Mutations in a minibinder against a Saprospiraceae DUF3108 domain-containing protein

The starting binder covered a largely hydrophobic surface of this target, formed by β-strands, a short aromatic helix and neighbouring loops. It made contact mainly through its second and third helices. All structures and outcomes here were computed predictions, not laboratory measurements.

Target sequence: MKNSSIVVSFNRQRRLIILLLIVTCQSLIAKDPPFISGEKTVYKIFYNWNFVWLSAGEVVFDIKDEGDFYHIEVTGRTYSSYEWFYKVRDKFHTYLDKKTLKPKLYIRDIQEGSYYHYEKIVFDYKSNVINSYVGKSIGDTKLTVLPMQENVYDLISTMYFLRSVNRNELIAKQNIPFKMILDNEIYNLNIKCHRQSKINVKESGTYNVLNCITDVVTGNVFRKNTSLQVNVGNDDNLIPVLIESPLSVGSVKAILKSHQNLKHPFFSKL

Starting binder, the first lead: MSKKEELAEEILKLLAELLKSGSISEEDAKKLAKKVQKAFDDSDDDDDDDDVIDKLEQAVAILQVVSAFRNLFRKRR

Backbone model:
């Protein structure tokens, strides 16, 4: 009886060890994100209210190769015709480890009229802390040290993390949790792709998309209980083609204007 | 109320909300309010209404976009 139990346990243990080794070998394969260095996407930012449709500016996402890191640079600007009133020049950086796709360094540098905001976040995995510097400029910041949490991303790296989720898991209508740090706060957020559809995006094209919603708590400008709506091209790139946020009056939209160097064929565009 | 008056009121409301939240400086709020007043005063001729309406709509659009971005992922106050 005792020897029979040992033999059965040994055989199951060998099967489990072999299965674990197979899974471990798959985990040692370098992570294969749905993007490559040189990818560039350009979004037009619209405010839409009834029949009014105004393009106020652009946001450019640009992935650069910096050795062991993807350097993602994001620039936001107003068009010159709007700058009689208010000028926007925003710049973001995040540096993703190519092996783990986790951020190492994030910088947000905001200039909007005379409003200035600067945020630098150093993700120190060795010391298990997040060093967050927030202020008006690089030379005028206050340090806050936060305990590291598992799977915390900055504003920009979050967008690329969400693209790296397996598309079949998105189609299965899973609620995908993620944690985002912004201005010394860690937000526990979720995204769910609840539907697939074909949409026509004004001035951009017609796309097969995953219709995704992220649950966000927003201030008075947004409608109560509002979610950010993200329409993701239904192909292996998973780039957003339309992002919408309903406001108490009208909506704000980011619309894909152009792209370069997508890793996969852009089959979602019809 | 005229279209120009509605847009001017919306802009001033947005500026007040941005100022209250600390999302815009007092200096910028005053400067932007003066730009709105000047645009409105320059429209006392009926033949300029379309150009002024376009400018006021541009101002609303910029303020709404800026406000949306600064308040995204913020807890309700």
């Amino acid at each position: 009886m005792k020897n029979s139990s040992i033999v059965v346990s040994f055989n199951r243990q060998r099967r489990l060890i072999i299965l674990l080794l197979i899974v471990t070998c798959q985990s040692l394969i370098a992570k294969d994100p749905p993007f490559i260095s040189g990818e560039k996407t350009v979004y037009k930012i619209f405010y839409n209210w009834n029949f009014v449709w105004l393009s106020a500016g652009e946001v450019v996402f640009d992935i650069k190769d910096e050795g062991d890191f993807y350097h993602i640079e994001v620039t936001g600007r107003t068009y010159s015709s709007y700058e009689w009133f208010y000028k926007v020049r925003d710049k973001f950086h995040t540096y993703l480890d190519k092996k783990t796709l986790k951020p190492k360094l994030y910088i947000r540098d905001i200039q909007e009229g005379s409003y200035y905001h600067y945020e630098k976040i150093v993700f120190d995995y060795k010391s298990n802390v997040i060093n967050s510097y927030v202020g008006k400029s690089i030379g005028d910041t206050k340090l806050t040290v936060l305990p590291m949490q598992e799977n915390v991303y900055d504003l920009i790296s979050t967008m690329y993390f969400l693209r790296s989720v397996n598309r079949n898991e998105l189609i299965a209508k899973q609620n995908i949790p993620f944690k985002m740090i912004l201005d010394n706060e860690i937000y526990n957020l979720n995204i769910k792709c609840h539907r697939q559809s074909k949409i026509n995006v004004k001035e951009s094209g017609t796309y097969n998309v995953l219709n995704c919603i992220t649950d966000v708590v927003t201030g008075n400008v947004f409608r109560k209980n509002t979610s950010l709506q993200v329409n993701v091209g239904n192909d292996d790139n998973l780039i957003p083609v339309l992002i919408e946020s309903p406001l108490s009056v009208g909506s704000v939209k980011a619309i894909l204007k152009s792209h370069q160097n997508l890793k996969h064929p852009f089959f979602s565009k019809l | 109320m005229s279209k120009k008056e509605e847009l001017a009121e919306e802009i001033l409301k947005l500026l007040a909300e941005l100022l209250k939240s600390g999302s815009i400086s007092e200096e910028d709020a005053k400067k932007l309010a003066k730009k709105v007043q000047k645009a409105f005063d320059d429209s006392d001729d009926d033949d300029d209404d379309d150009d002024v309406i376009d400018k006021l709509e541009q101002a609303v659009a910029i303020l709404q976009v800026v406000s949306a971005f600064r308040n995204l992922f913020r807890k309700r106050r």

Each step mutated the current lead and was compared with it.

Step 1. Isoleucine 62 to valine with glutamine 64 to arginine probably left predicted binding about as tight. In the third helix, the shorter Val62 kept target Tyr82 and Tyr86 but lost Ala56 and Thr78, while Arg64 added a hydrogen bond to target Tyr47 and packing against Val249. These effects may have cancelled. The lead was unchanged.

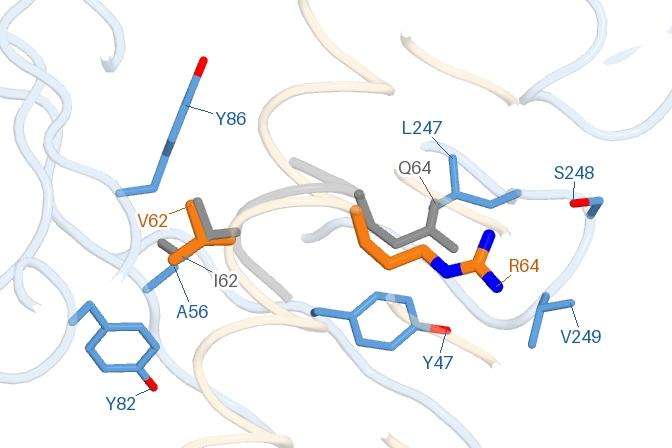
Isoleucine 62 to valine and glutamine 64 to arginine near target Tyr47, Tyr82 and Tyr86, with old side chains gray, new ones orange and target residues blue. The close-ups each come from a single predicted structure, whose polar contacts are dashed; the discussion ignores those that don't recur across predictions.

Step 2. After aspartate 28 to glutamate, isoleucine 62 to leucine and leucine 72 to glutamine, the modelled interface was plausibly less stable. No reliable pose emerged, and the variant was dropped. Binder Asp28 had hydrogen-bonded to target Ser114, and Leu72 had rested on target Val216; lengthening the first or making the second polar may have been costly.

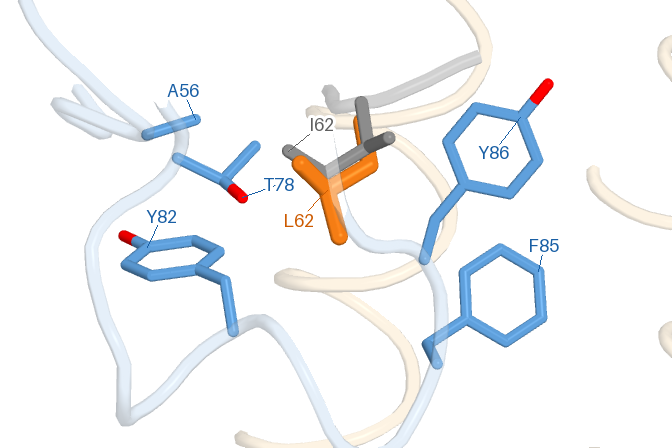
Isoleucine 62 to leucine beside target Thr78, Tyr82 and Tyr86.

Step 3. Here serine 23 to leucine, alanine 61 to glutamate and leucine 72 to tyrosine sharply lowered predicted binding. The variant could not be placed confidently and was discarded. Binder Ala61 had fitted against target Tyr47 and Leu54, where a larger, charged side chain would probably be unwelcome, although the bulkier Tyr72 could also have contributed.

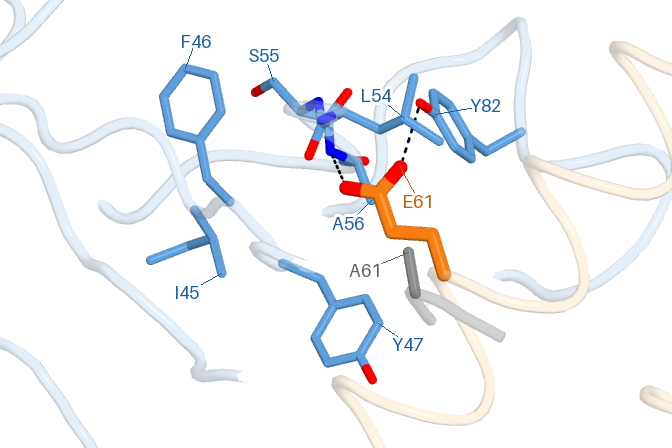
Alanine 61 to glutamate beside target Tyr47 and Leu54.

Step 4. Engineered into the current lead, alanine 59 to isoleucine and valine 60 to serine greatly loosened predicted binding. The original residues had lain against target Phe85 and Tyr47, respectively. Isoleucine may have crowded one ring and serine left the other uncovered, but the pose was too uncertain to tell. Neither was kept.

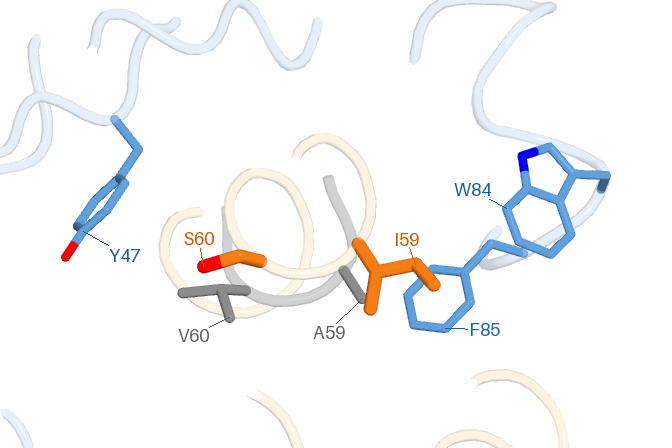
Alanine 59 to isoleucine and valine 60 to serine near target Tyr47, Trp84 and Phe85.

Step 5. The variant carrying glutamine 64 to asparagine and alanine 68 to valine was predicted to bind tighter than the current lead. Asn64 retained target Tyr47 and Leu247. Where Ala68 had met only target Phe222, valine also reached Ser245, Leu247 and Val252, suggesting that it filled spare space. Both mutations were carried forward.

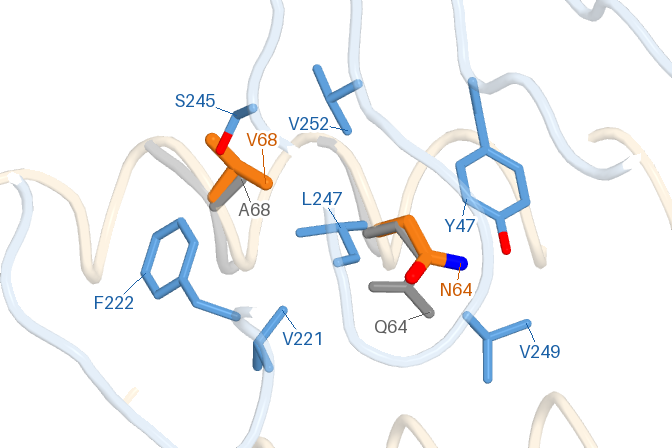
Glutamine 64 to asparagine and alanine 68 to valine among target Tyr47, Phe222, Leu247 and Val252.

Step 6. Lysine 35 to leucine with arginine 70 to tryptophan probably left the binder much weaker in predicted affinity. No dependable pose was found, and the lead stood. Binder Lys35 had hydrogen-bonded to the backbone of target Trp84 and Phe85, while Arg70 had bonded to target Tyr86 and formed a salt bridge with Glu112. The hydrophobic replacements probably could not reproduce this polar network.

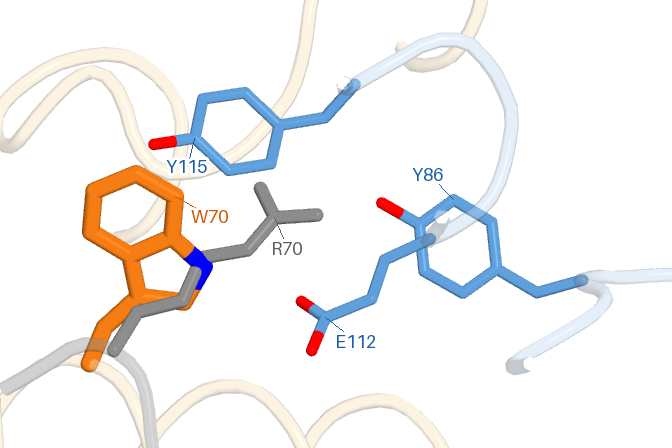
Arginine 70 to tryptophan beside target Tyr86, Glu112 and Tyr115.

Step 7. The modelled interface after valine 65 to isoleucine was plausibly more stable. Ile65 kept target Ile45 and Val252 and extended to Phe46 and Tyr47, so its extra carbon apparently improved the fit against the strands. This single mutation entered the lead, although binder Arg74 lost its salt bridge to target Asp183.

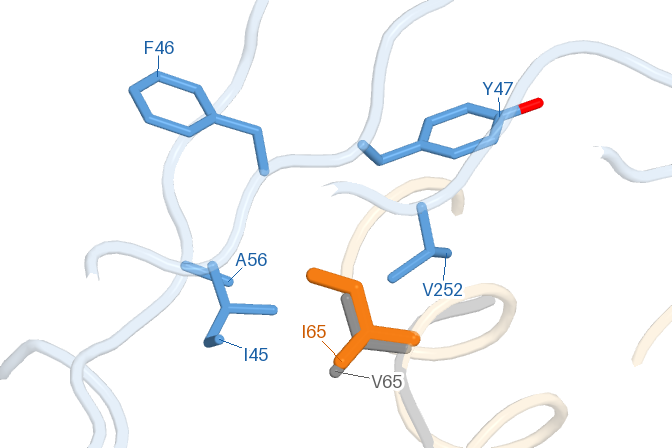
Valine 65 to isoleucine among target Ile45, Phe46, Tyr47 and Val252.

Step 8. Here glutamine 58 to leucine and arginine 76 to serine lowered predicted binding severely. The pose became uncertain, and both were rejected. Binder Arg76 had only grazed the target, whereas Gln58 had packed against target Tyr82 and hydrogen-bonded to Trp84. Losing that bond was the likelier cause.

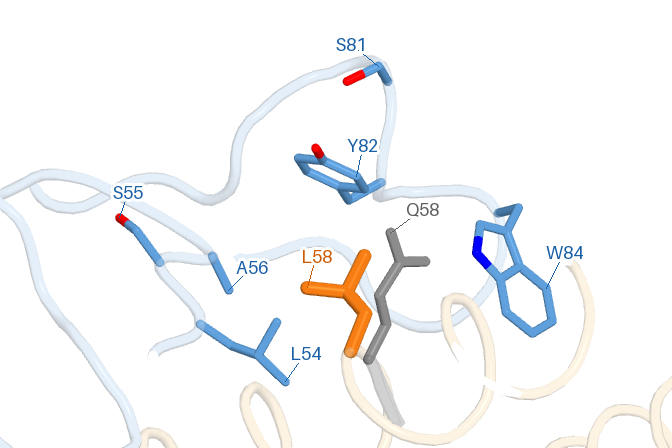
Glutamine 58 to leucine beside target Tyr82 and Trp84.

Step 9. Introduced into the current lead, leucine 18 to alanine and isoleucine 24 to phenylalanine tightened predicted binding. Neither original residue had consistently touched the target, nor did Ala18. Phe24, however, reached from the binder's loop to target Tyr86, and this aromatic contact may explain the gain. Both were retained.

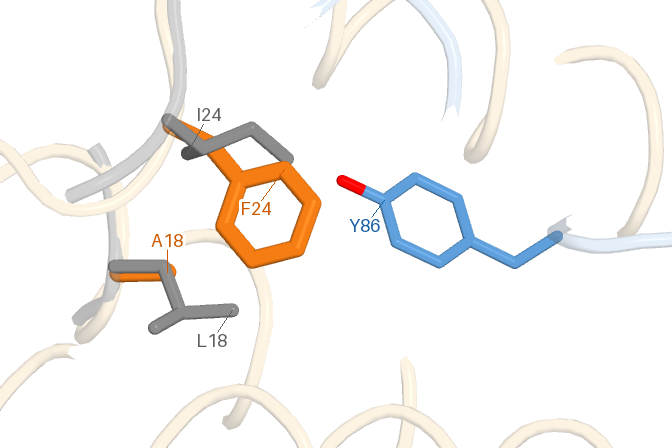
Leucine 18 to alanine and isoleucine 24 to phenylalanine, shown with target Tyr86.

Step 10. With phenylalanine 69 to tyrosine and arginine 74 to glutamine, the variant was expected to bind tighter than the current lead, and replaced it. Position 69 exchanged packing on target Ile45 for glancing contacts with Asp90, Phe92, Ile110 and Glu112. Position 74 touched only lightly, before and after. The contacts did not explain the gain.

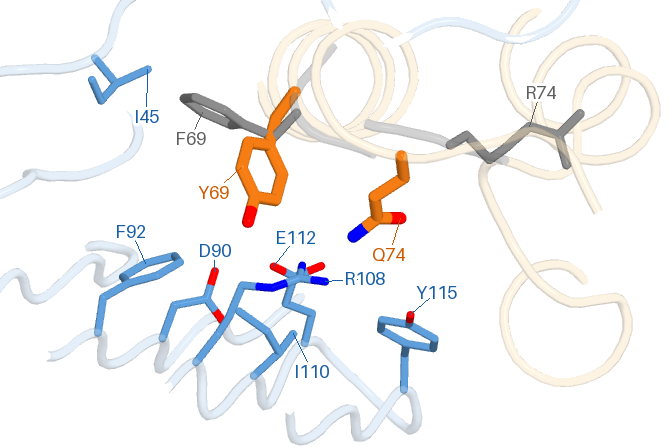
Phenylalanine 69 to tyrosine and arginine 74 to glutamine near target Asp90, Arg108 and Glu112.

Step 11. Serine 23 to leucine, isoleucine 62 to leucine and leucine 72 to isoleucine probably left the binder with tighter predicted binding. Leu23 gained target Phe222, Leu62 traded target Ala56 for Thr78, and Ile72 lost target Val216 but kept its backbone bond to Val217. The binder's first helix also engaged target Arg223, through Leu14 and a Glu10 salt bridge. All three mutations were kept. Leu62 and Leu23 had appeared in the weaker variants of steps 2 and 3, suggesting that their companions or context had been responsible there.

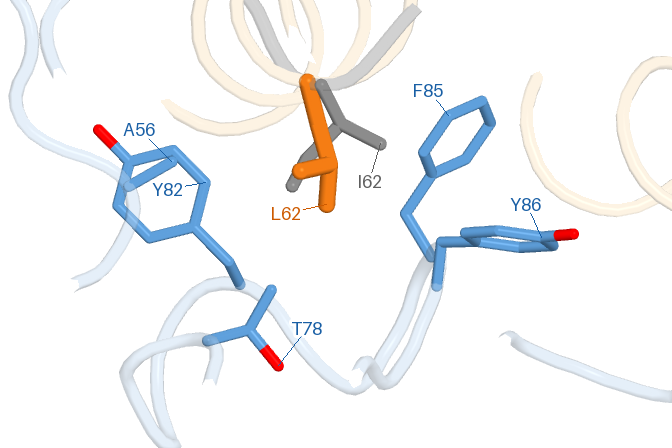
Isoleucine 62 to leucine among target Thr78, Tyr82, Phe85 and Tyr86.

Step 12. After leucine 14 to glutamine, phenylalanine 24 to leucine and isoleucine 72 to leucine, the modelled interface was plausibly far less stable. Gln14 left target Arg223, the Glu10 salt bridge disappeared, and Leu24 only brushed target Tyr86. These losses probably outweighed the packing of Leu72 against target Val216 and Leu228. The lead stood.

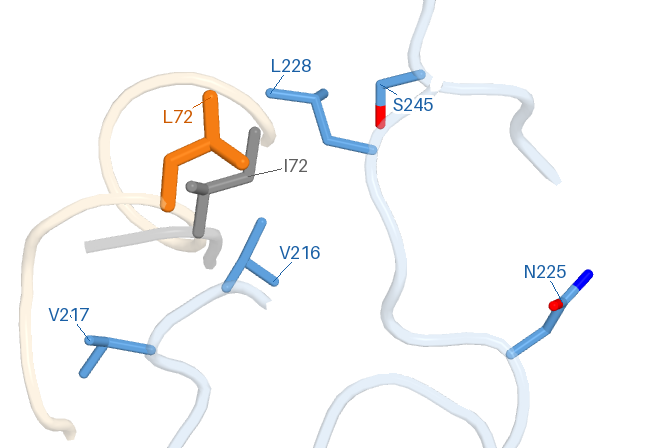
Isoleucine 72 to leucine near target Val216, Val217 and Leu228.

Step 13. Here leucine 63 to tryptophan, asparagine 64 to leucine and glutamine 74 to phenylalanine greatly lowered predicted binding. The variant lacked a credible pose and was set aside. Tryptophan may have been too large where Leu63 had met target Phe85. Binder position 64, against target Tyr47 and Leu247, had previously held only polar residues, and Gln74 had scarcely made contact.

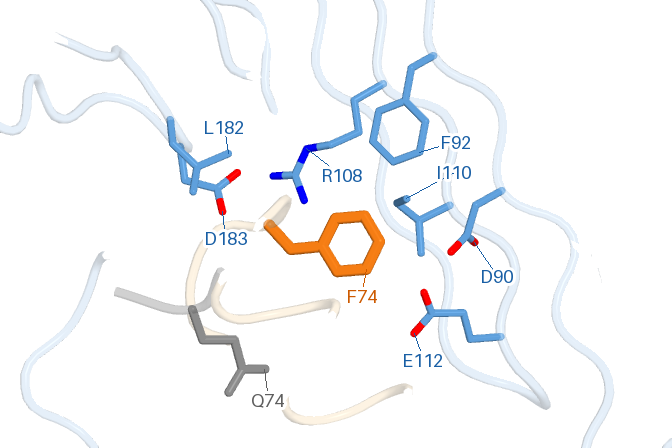
Glutamine 74 to phenylalanine near target Arg108, Glu112 and Asp183, with the variant laid onto the earlier design's pose.

Step 14. Built into the current lead, glutamate 10 to aspartate, glutamate 57 to phenylalanine and isoleucine 65 to leucine loosened predicted binding considerably. The shorter Asp10 lost target Arg223. Leu65 kept target Ile45 and gained Ala56 but gave up Phe46, Tyr47 and Val252. New packing of Phe57 against target Trp49, Val52 and Leu54 apparently did not compensate, and none was adopted.

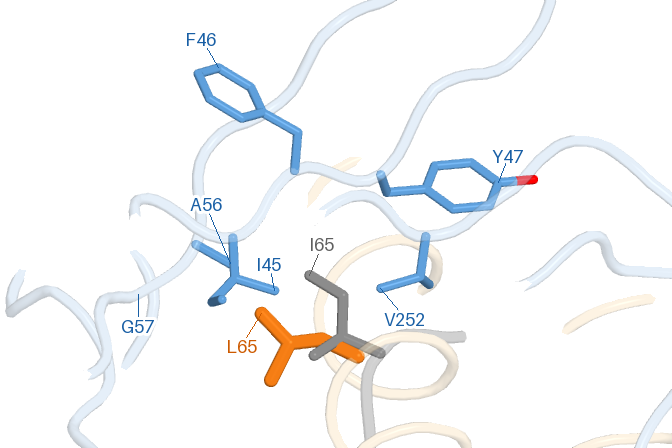
Isoleucine 65 to leucine among target Ile45, Tyr47, Ala56 and Val252.

Step 15. The variant with serine 21 to aspartate, leucine 32 to glycine and isoleucine 72 to leucine was predicted to bind far more weakly than the current lead. Asp21 lost serine's hydrogen bond to the backbone of target Val221. Gly32 surrendered packing against target Phe85 and Tyr86 and may have destabilized the second helix. Leu72 regained target Val216, but the first helix again lost contacts with target Arg223. The lead was unchanged.

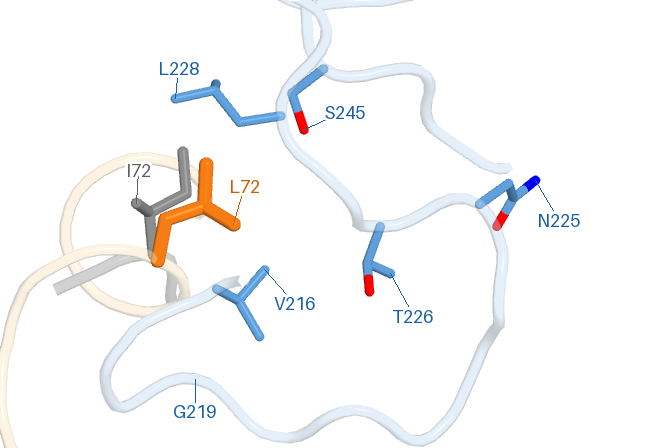
Isoleucine 72 to leucine near target Val216, Asn225 and Leu228.

The best design was that of step 11, which combined the mutations of steps 5, 7, 9, 10 and 11. It had a confidently modelled interface and was predicted to bind far better than the start.

Final binder: MSKKEELAEEILKLLAEALKSGLFSEEDAKKLAKKVQKAFDDSDDDDDDDDVIDKLEQAVALLNIVSVYRNIFQKRR

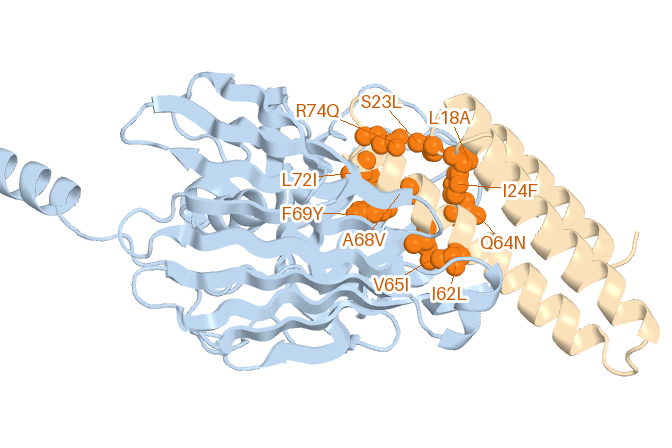
The final complex, with the target pale blue, the binder pale orange and side chains differing from the start as orange spheres.

Overall, the predictions favored closely fitted hydrophobic side chains on the binder's third helix: Ile65 against target Ile45, Tyr47 and Val252, Val68 against target Phe222 and Leu247, and small alanines at 59 and 61. Binder Phe24, Leu32, Leu62 and Leu63 covered the target's aromatic patch around Phe85 and Tyr86. Favored polar anchors were binder Gln58 to target Trp84, Lys35 to the Phe85 backbone, Arg70 to Tyr86 and Glu112, Ser21 to the Val221 backbone, and Glu10 to Arg223.

The predictions disfavored adding bulk or charge at snug positions, shrinking hydrophobic contacts, and replacing polar anchors with hydrophobic residues. Only isoleucine 65 was tested alone, so the other preferences remained inferences from combined mutations.